Client: Which surface of the target, bacterial dihydroneopterin aldolase, does this minibinder cover?

Consultant: A loop and short helix bearing two tryptophans and several charged residues, plus a neighbouring loop with hydrophobic and acidic side chains. All structures and binding effects here are inferred by computation, not observed.

Client: The target sequence is: MKIFFEGLELETIIGLWDWERKEKRIILCDCIVEFDYQKSDAIEDTINYADLATSFRKIAQDQSYYLLERLLEDLKTFMHENIPQLLAYQIKLTKIDVLEHAKCCGVEDTWSKSNKHSI

The starting binder, our first baseline, is: NNGMSLDELMEEFRRLAAKGPEGDEEAKAVLIRIAEKMLEEAAAAEDEAEKRELKRKLYQASNMSMSVELDAAAREKLQGIFDRVYDKLNQ

In silico complex, binder last:
């Protein structure tokens, strides 16, 4: 089963310049998570995407970063440590208003359990 | 250049940066002029719409700095000017 959210607003400090360290900015997060669904109507048997989104926002809010890639790694680590039925994910972090002739830029990564021992 | 608007300076930077490494020295000089022009405009800005637009351009100029090679002196100069722009916009 896949669950997802798009355009989640993360508030965090991102950037190398001193002025960028003085206030939080909005980073957009898109995330798709695949997990082994047990086919029950019990909430404890599925991933609650609202709780995942709240956890991502808390991680971003409680930390500061120089690089967007480092925030991405923290979110990936959270999923690995807190989703025991995790099979795969795709996650993208997006900055807005940093390129004049582009709407956005950012980083994206995917992971799949079947590729863990690839040659 | 003293006669160019902020938008004209930013367009000139993009033209010079598009040349690759051979344009880097000129692009660096224009980036410093962009930062100085932003400081002039931030000091003169009176309404919140002007300040928000200048803050957007401060993000863009900060990103432009990543596309050229900066020596330590240029980096320190830009750091100081960017900080002063930010402080003016938050008065």
């Amino acid at each position: 089963m896949k669950i997802f959210f798009e355009g989640l607003e993360l508030e965090t400090i991102i950037g190398l310049w001193d002025w960028e360290r003085k206030e939080k900015r909005i980073i957009l997060c898109d995330c798709i998570v695949e997990f082994d669904y047990q086919k029950s109507d019990a909430i404890e048997d599925t991933i609650n995407y609202a709780d995942l989104a709240t956890s991502f926002r808390k991680i971003a809010q409680d930390q500061s970063y120089y690089l967007l890639e480092r925030l991405l790694e923290d979110l990936k680590t959270f999923m690995h440590e807190n989703i025991p039925q995790l099979l795969a994910y795709q996650i993208k972090l997006t900055k807005i208003d940093v390129l004049e002739h582009a709407k956005c830029c950012g980083v994206e990564d995917t992971w799949s359990k079947s590729n863990k021992h690839s040659i | 250049n003293n006669g160019m608007s902020l938008d004209e300076l930013m367009e000139e930077f993009r033209r010079l940066a598009a040349k690759g490494p051979e344009g880097d020295e000129e692009a660096k000089a224009v980036l410093i002029r962009i930062a100085e022009k932003m400081l002039e405009e931030a000091a003169a800005a009176e309404d919140e719409a002007e300040k928000r637009e200048l803050k957007r351009k401060l993000y863009q100029a900060s990103n432009m700095s990543m596309s050229v090679e900066l020596d330590a002196a240029a980096r320190e100069k830009l750091q100081g000017i960017f900080d002063r722009v930010y402080d003016k916009l938050n008065q």

Round one brings the binder mutations Glu11→Met, Gln60→Glu and Leu78→Asp. Glu11 grazes target His101, Gln60 lies against target Val98 and Glu100, and Leu78 against target Trp17. Is the binder improved?

Consultant: It appears not; predicted binding worsens sharply, with no reliable docking. A charge against Trp17 may be costly, though the mutations can't be separated.

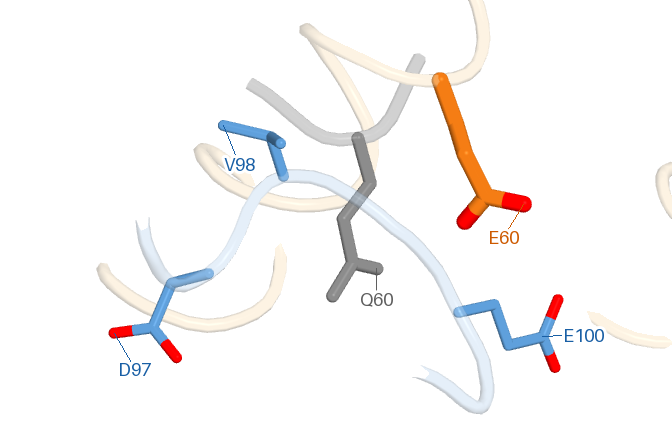
Gln60→Glu near target Asp97, Val98 and Glu100, with the old side chain gray, the new orange and target residues blue. The close-ups each come from a single predicted structure, whose polar contacts are dashed; only those that persist from model to model count as bonds in the text.

Client: Met66 contacts target Leu16, Gln79 target Trp17 and Asp18, and Phe82 target Trp17 and Trp19. Do Met66→Trp, Gln79→Met and Phe82→Thr improve or worsen binding?

Consultant: They worsen it greatly, by prediction, leaving the placement uncertain. Losing Phe82's ring or Gln79's hydrogen bond to the Asp18 backbone could contribute.

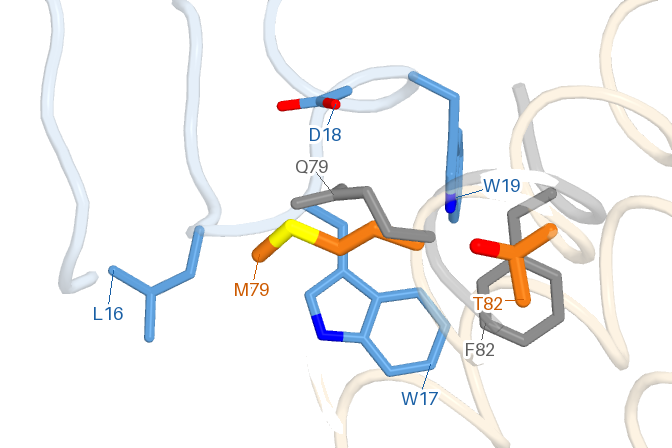
Gln79→Met and Phe82→Thr near target Leu16, Trp17, Asp18 and Trp19.

Client: Rate Leu58→Gln with Gln60→Asp for affinity. Leu58 rests on target Trp19, Gln60 on Val98 and Glu100.

Consultant: Null, most likely. Gln58 still meets Trp19, while Asp60 only brushes target Val98 and Leu99. Binder Arg56 loses its salt bridge to target Asp97, but binder Ser62 gains a hydrogen bond to target Glu20, perhaps compensating.

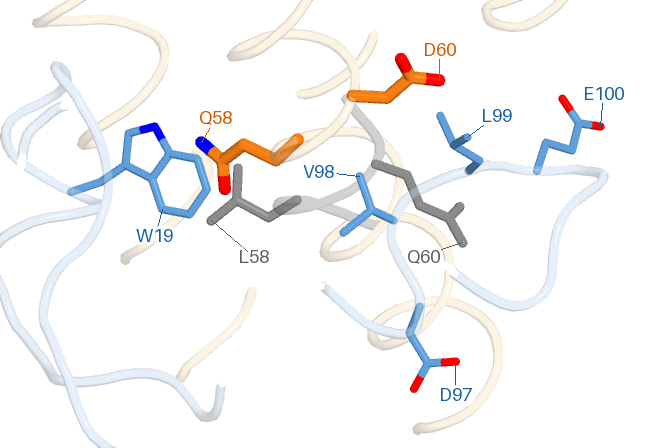
Gln60→Asp and Leu58→Gln near target Trp19, Val98 and Glu100.

Client: Label Leu58→Gln with Leu78→Gly as gain, loss or neutral. These leucines touch target Trp19 and Trp17, respectively.

Consultant: A large predicted loss, with no dependable arrangement. Gln58 was tolerated before, so suspicion falls on glycine, which removes a side chain from Trp17 and tends to destabilize helices.

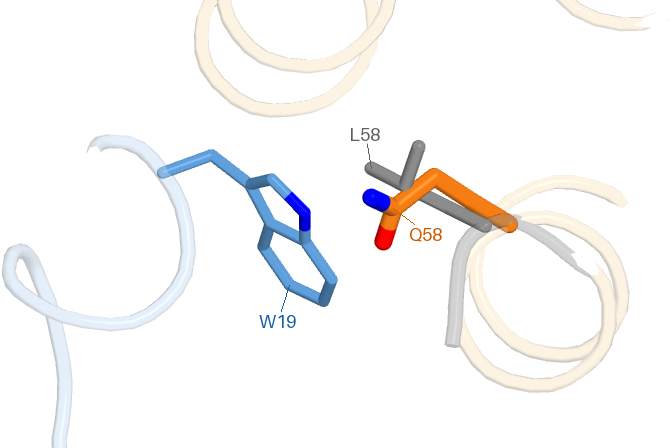
Leu58→Gln beside target Trp19, with the variant overlaid on the earlier design's pose.

Client: Leu58 and Tyr59 flank target Trp19, Tyr59 also reaches target Arg25, and Gln60 meets Val98 and Glu100. With Leu58→Val, Tyr59→Lys and Gln60→Val, would binding strengthen?

Consultant: No, it is expected to weaken drastically. No credible complex emerges; two valines, poor helix formers, might unsettle the binder's third helix.

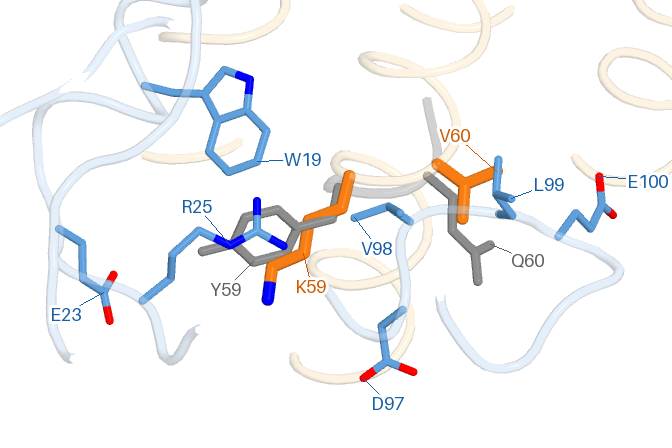
Gln60→Val and Tyr59→Lys near target Trp19, Arg25, Val98 and Glu100.

Client: Are Leu78→Phe, Gln79→Leu and Asn90→Gly an upgrade? Leu78 and Gln79 contact target Trp17, Gln79 bonds to Asp18, and Asn90 skims target Glu23.

Consultant: No, a steep predicted downgrade, without a settled binding mode. Phenylalanine may fit poorly, and leucine's side chain cannot hydrogen-bond.

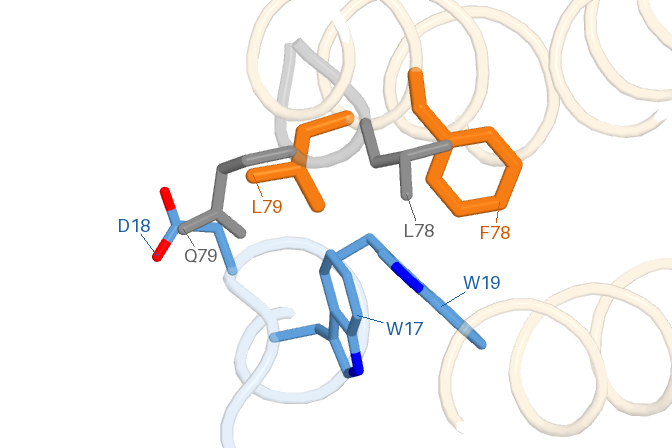
Gln79→Leu and Leu78→Phe near target Trp17, Asp18 and Trp19.

Client: Arg56 pairs with target Asp97, Ser62 hydrogen-bonds to both target tryptophans, and Phe82 lies against both. Do Arg56→Tyr, Ser62→Gly and Phe82→Tyr improve the binder?

Consultant: It appears not; modelled binding worsens. Tyr56 cannot form the salt bridge, Gly62 keeps only the backbone bond to Trp17, and Tyr82 touches just Trp17. The reduced hold on Trp19 plausibly contributes.

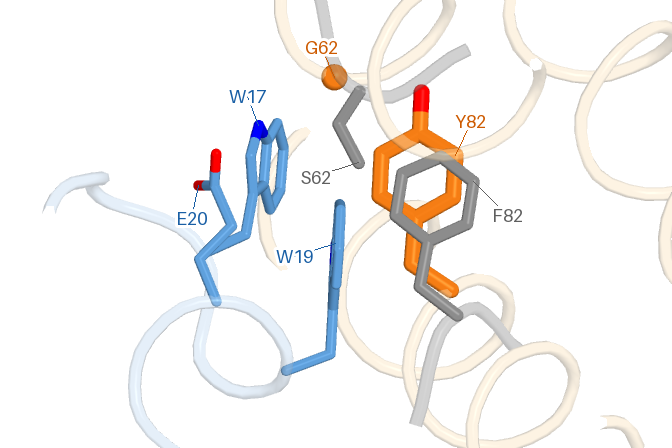
Ser62→Gly and Phe82→Tyr near target Trp17, Trp19 and Glu20.

Client: Do Leu58→Val, Met66→Gln and Phe82→Tyr help or hurt? The originals cover target Trp19, Leu16 and both tryptophans, respectively.

Consultant: They hurt predicted binding badly, and the binder finds no convincing position. Smaller or more polar side chains may cover this hydrophobic patch poorly.

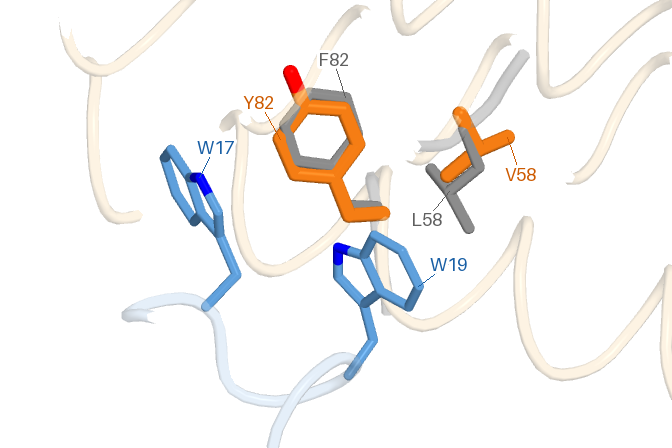
Phe82→Tyr and Leu58→Val near target Trp17 and Trp19.

Client: Rate Leu58→Arg, Ser65→Glu and Asp83→Glu. Leu58 touches target Trp19, Ser65 hydrogen-bonds to Trp17, and Asp83 bonds to Trp19's backbone, close to the like-charged target Asp18.

Consultant: Strongly negative, most likely. The docking is unresolved, but long, charged side chains may crowd the tryptophans.

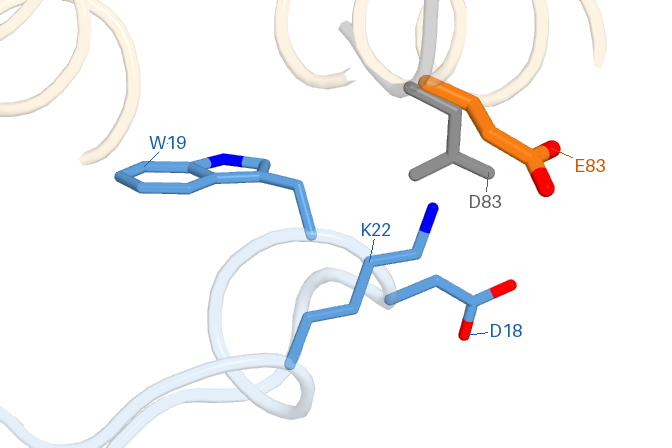
Asp83→Glu near target Asp18, Trp19 and Lys22, overlaid on the earlier design's pose.

Client: How would you label Gln60→His with Ser65→Ala? Gln60 meets target Val98 and Glu100; Ser65 bonds to Trp17.

Consultant: A predicted gain, and the new baseline. His60 adds contact with target Leu99, while helix-friendly Ala65 stays against Trp17 without the hydrogen bond. Binder Asp83 also escapes Asp18 and pairs with target Lys22. Either mutation could be responsible.

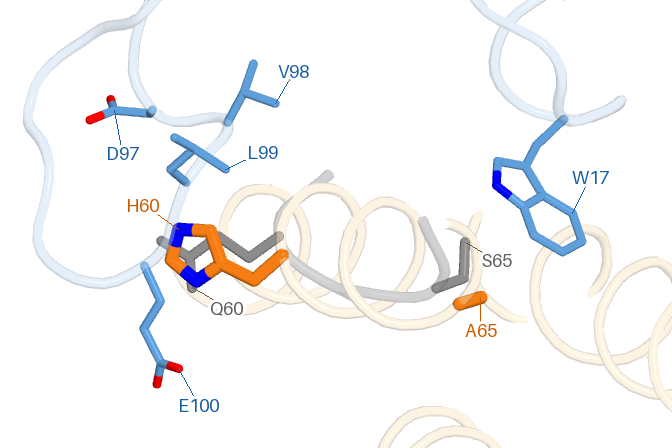
Gln60→His and Ser65→Ala near target Trp17, Val98, Leu99 and Glu100.

Client: Would binding strengthen with Leu58→Val and Asp83→Ser? Leu58 sits on target Trp19, and Asp83 has that Lys22 salt bridge.

Consultant: No, it would weaken, by prediction. Val58 retains Trp19, but Ser83 offers Lys22 only a hydrogen bond, and binder Lys55 loses its salt bridge to target Glu23. Weaker charge pairing may explain it.

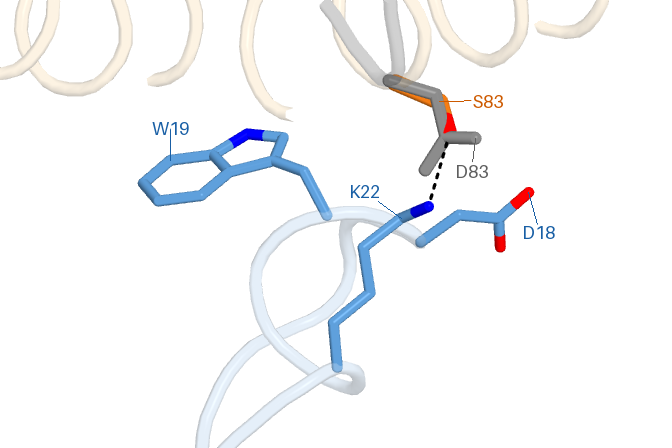
Asp83→Ser near target Asp18, Trp19 and Lys22.

Client: Lys55 pairs with target Glu23, Asp83 and Asp87 with target Lys22. Are Lys55→Met, Asp83→Asn and Asp87→Glu an upgrade?

Consultant: No, a computed downgrade. Glu87 preserves its salt bridge, but Met55 merely grazes Trp19 and Asn83 bonds to Trp19's backbone. Again, lost charge pairing is a plausible cause.

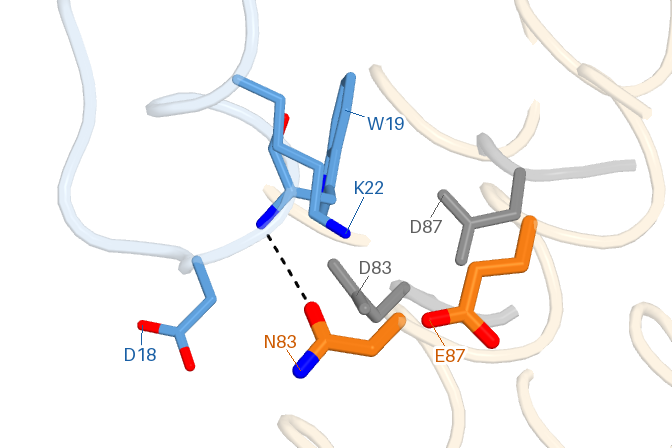
Asp83→Asn and Asp87→Glu near target Asp18, Trp19 and Lys22.

Client: Tyr59 now touches target Trp19, Arg25 and Val98, and Arg75 touches Trp17. Do Tyr59→Arg and Arg75→Phe improve things?

Consultant: It appears not; predicted binding hardly changes. Arg59 keeps Trp19 and trades the other contacts for a salt bridge to target Asp97. Phe75 still rests on Trp17, suggesting that contact needs no charge.

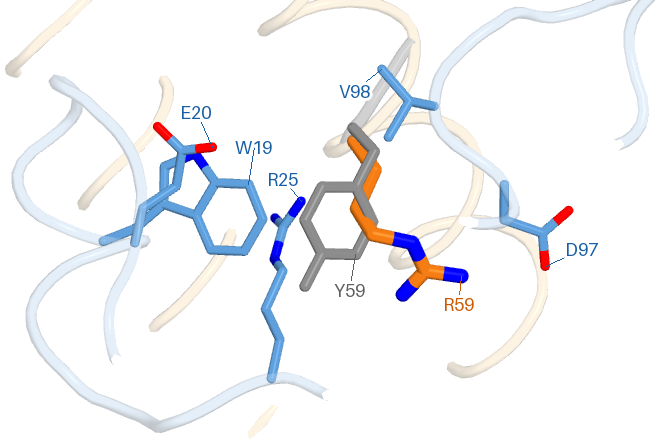
Tyr59→Arg near target Trp19, Arg25, Asp97 and Val98.

Client: Do Tyr59→Val, Asn63→Thr and Gln79→Asn improve or worsen binding? Tyr59 has those same partners, Asn63 touches target Leu99, and Gln79 contacts Trp17 and bonds to Asp18.

Consultant: They improve it, by prediction, and become the baseline. Val59 keeps Trp19 and Val98, Thr63 nestles against Val98 and hydrogen-bonds to its backbone, and Asn79 preserves glutamine's contacts. Binder His60 gains a bond to target Asp97's backbone, and binder Arg14 one to target His101. Smaller side chains may seat this loop better, though the credit can't be divided.

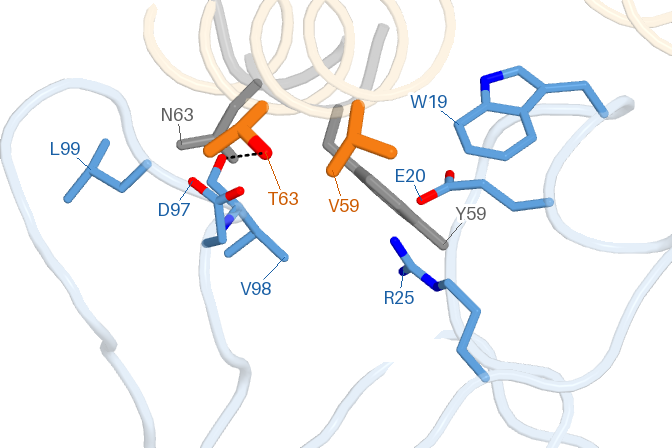
Tyr59→Val and Asn63→Thr near target Trp19, Val98 and Leu99.

Client: Rate Lys28→Gln, Met66→Leu and Asp83→Asn. Lys28 has no lasting partner, Met66 covers target Leu16 and Trp17, and Asp83 pairs with Lys22.

Consultant: Null, most likely. Gln28 has no steady partner either, Leu66 covers the same patch, and Asn83 hydrogen-bonds to Lys22. This salt bridge therefore seems dispensable, so the earlier losses may owe more to Lys55's.

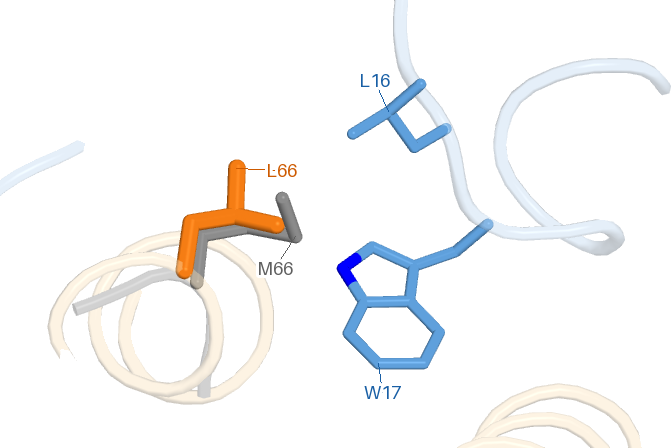
Met66→Leu near target Leu16 and Trp17.

Client: Label Glu11→Asp, Arg14→Tyr and Phe82→Ala. Glu11 skims target His101, Arg14 bonds to His101 and pairs with target Glu100, and Phe82 lies on Trp17.

Consultant: A predicted loss. Asp11 changes little, Tyr14 touches Glu100 without either bond, and Ala82 leaves Trp17. Binder Met66 also slips off Leu16 and Trp17. Both the lost charge and the thinner packing could matter.

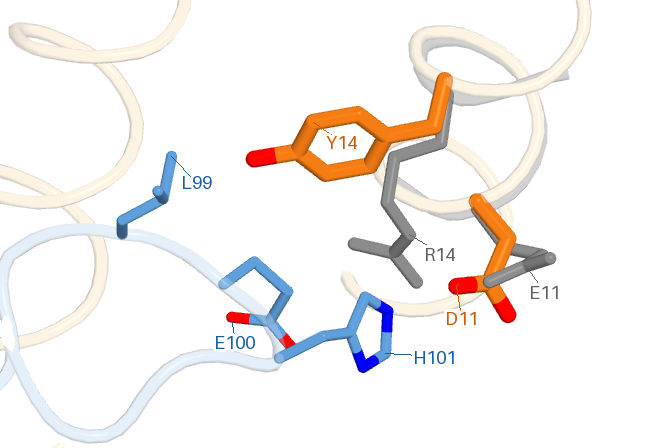
Arg14→Tyr and Glu11→Asp near target Leu99, Glu100 and His101.

Client: Which design comes out best?

Consultant: The round fourteen baseline, carrying Val59, His60, Thr63, Ala65 and Asn79. It is predicted to bind far better than the start, with a confidently modelled interface.

Its sequence is: NNGMSLDELMEEFRRLAAKGPEGDEEAKAVLIRIAEKMLEEAAAAEDEAEKRELKRKLVHASTMAMSVELDAAAREKLNGIFDRVYDKLNQ

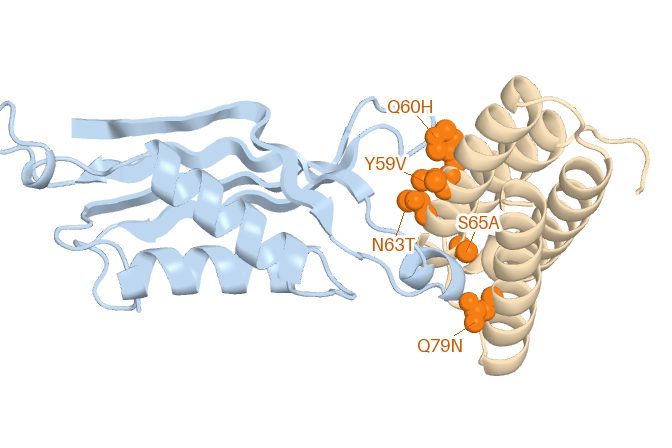
The final complex, target pale blue and binder pale orange, with side chains that differ from the start as orange spheres.

Client: What does this target want from a binder?

Consultant: The predictions favor hydrophobic cover for target Trp17 and Trp19: binder Leu58, Leu78, Phe82 and Tyr86, with methionine or leucine at 66 and small residues at 62 and 65. They favor an amide at binder 79 to bond with target Asp18, and Val59, His60 and Thr63 against the target's Val98 loop. Around the edge, binder Arg14, Lys55, Arg56 and Asp87 complement target Glu100, Glu23, Asp97 and Lys22.

They disfavor replacing Leu78 or Phe82, crowding the tryptophans with new charges, and shedding several salt bridges together. Since mutations always come in groups, each single-position preference remains an inference.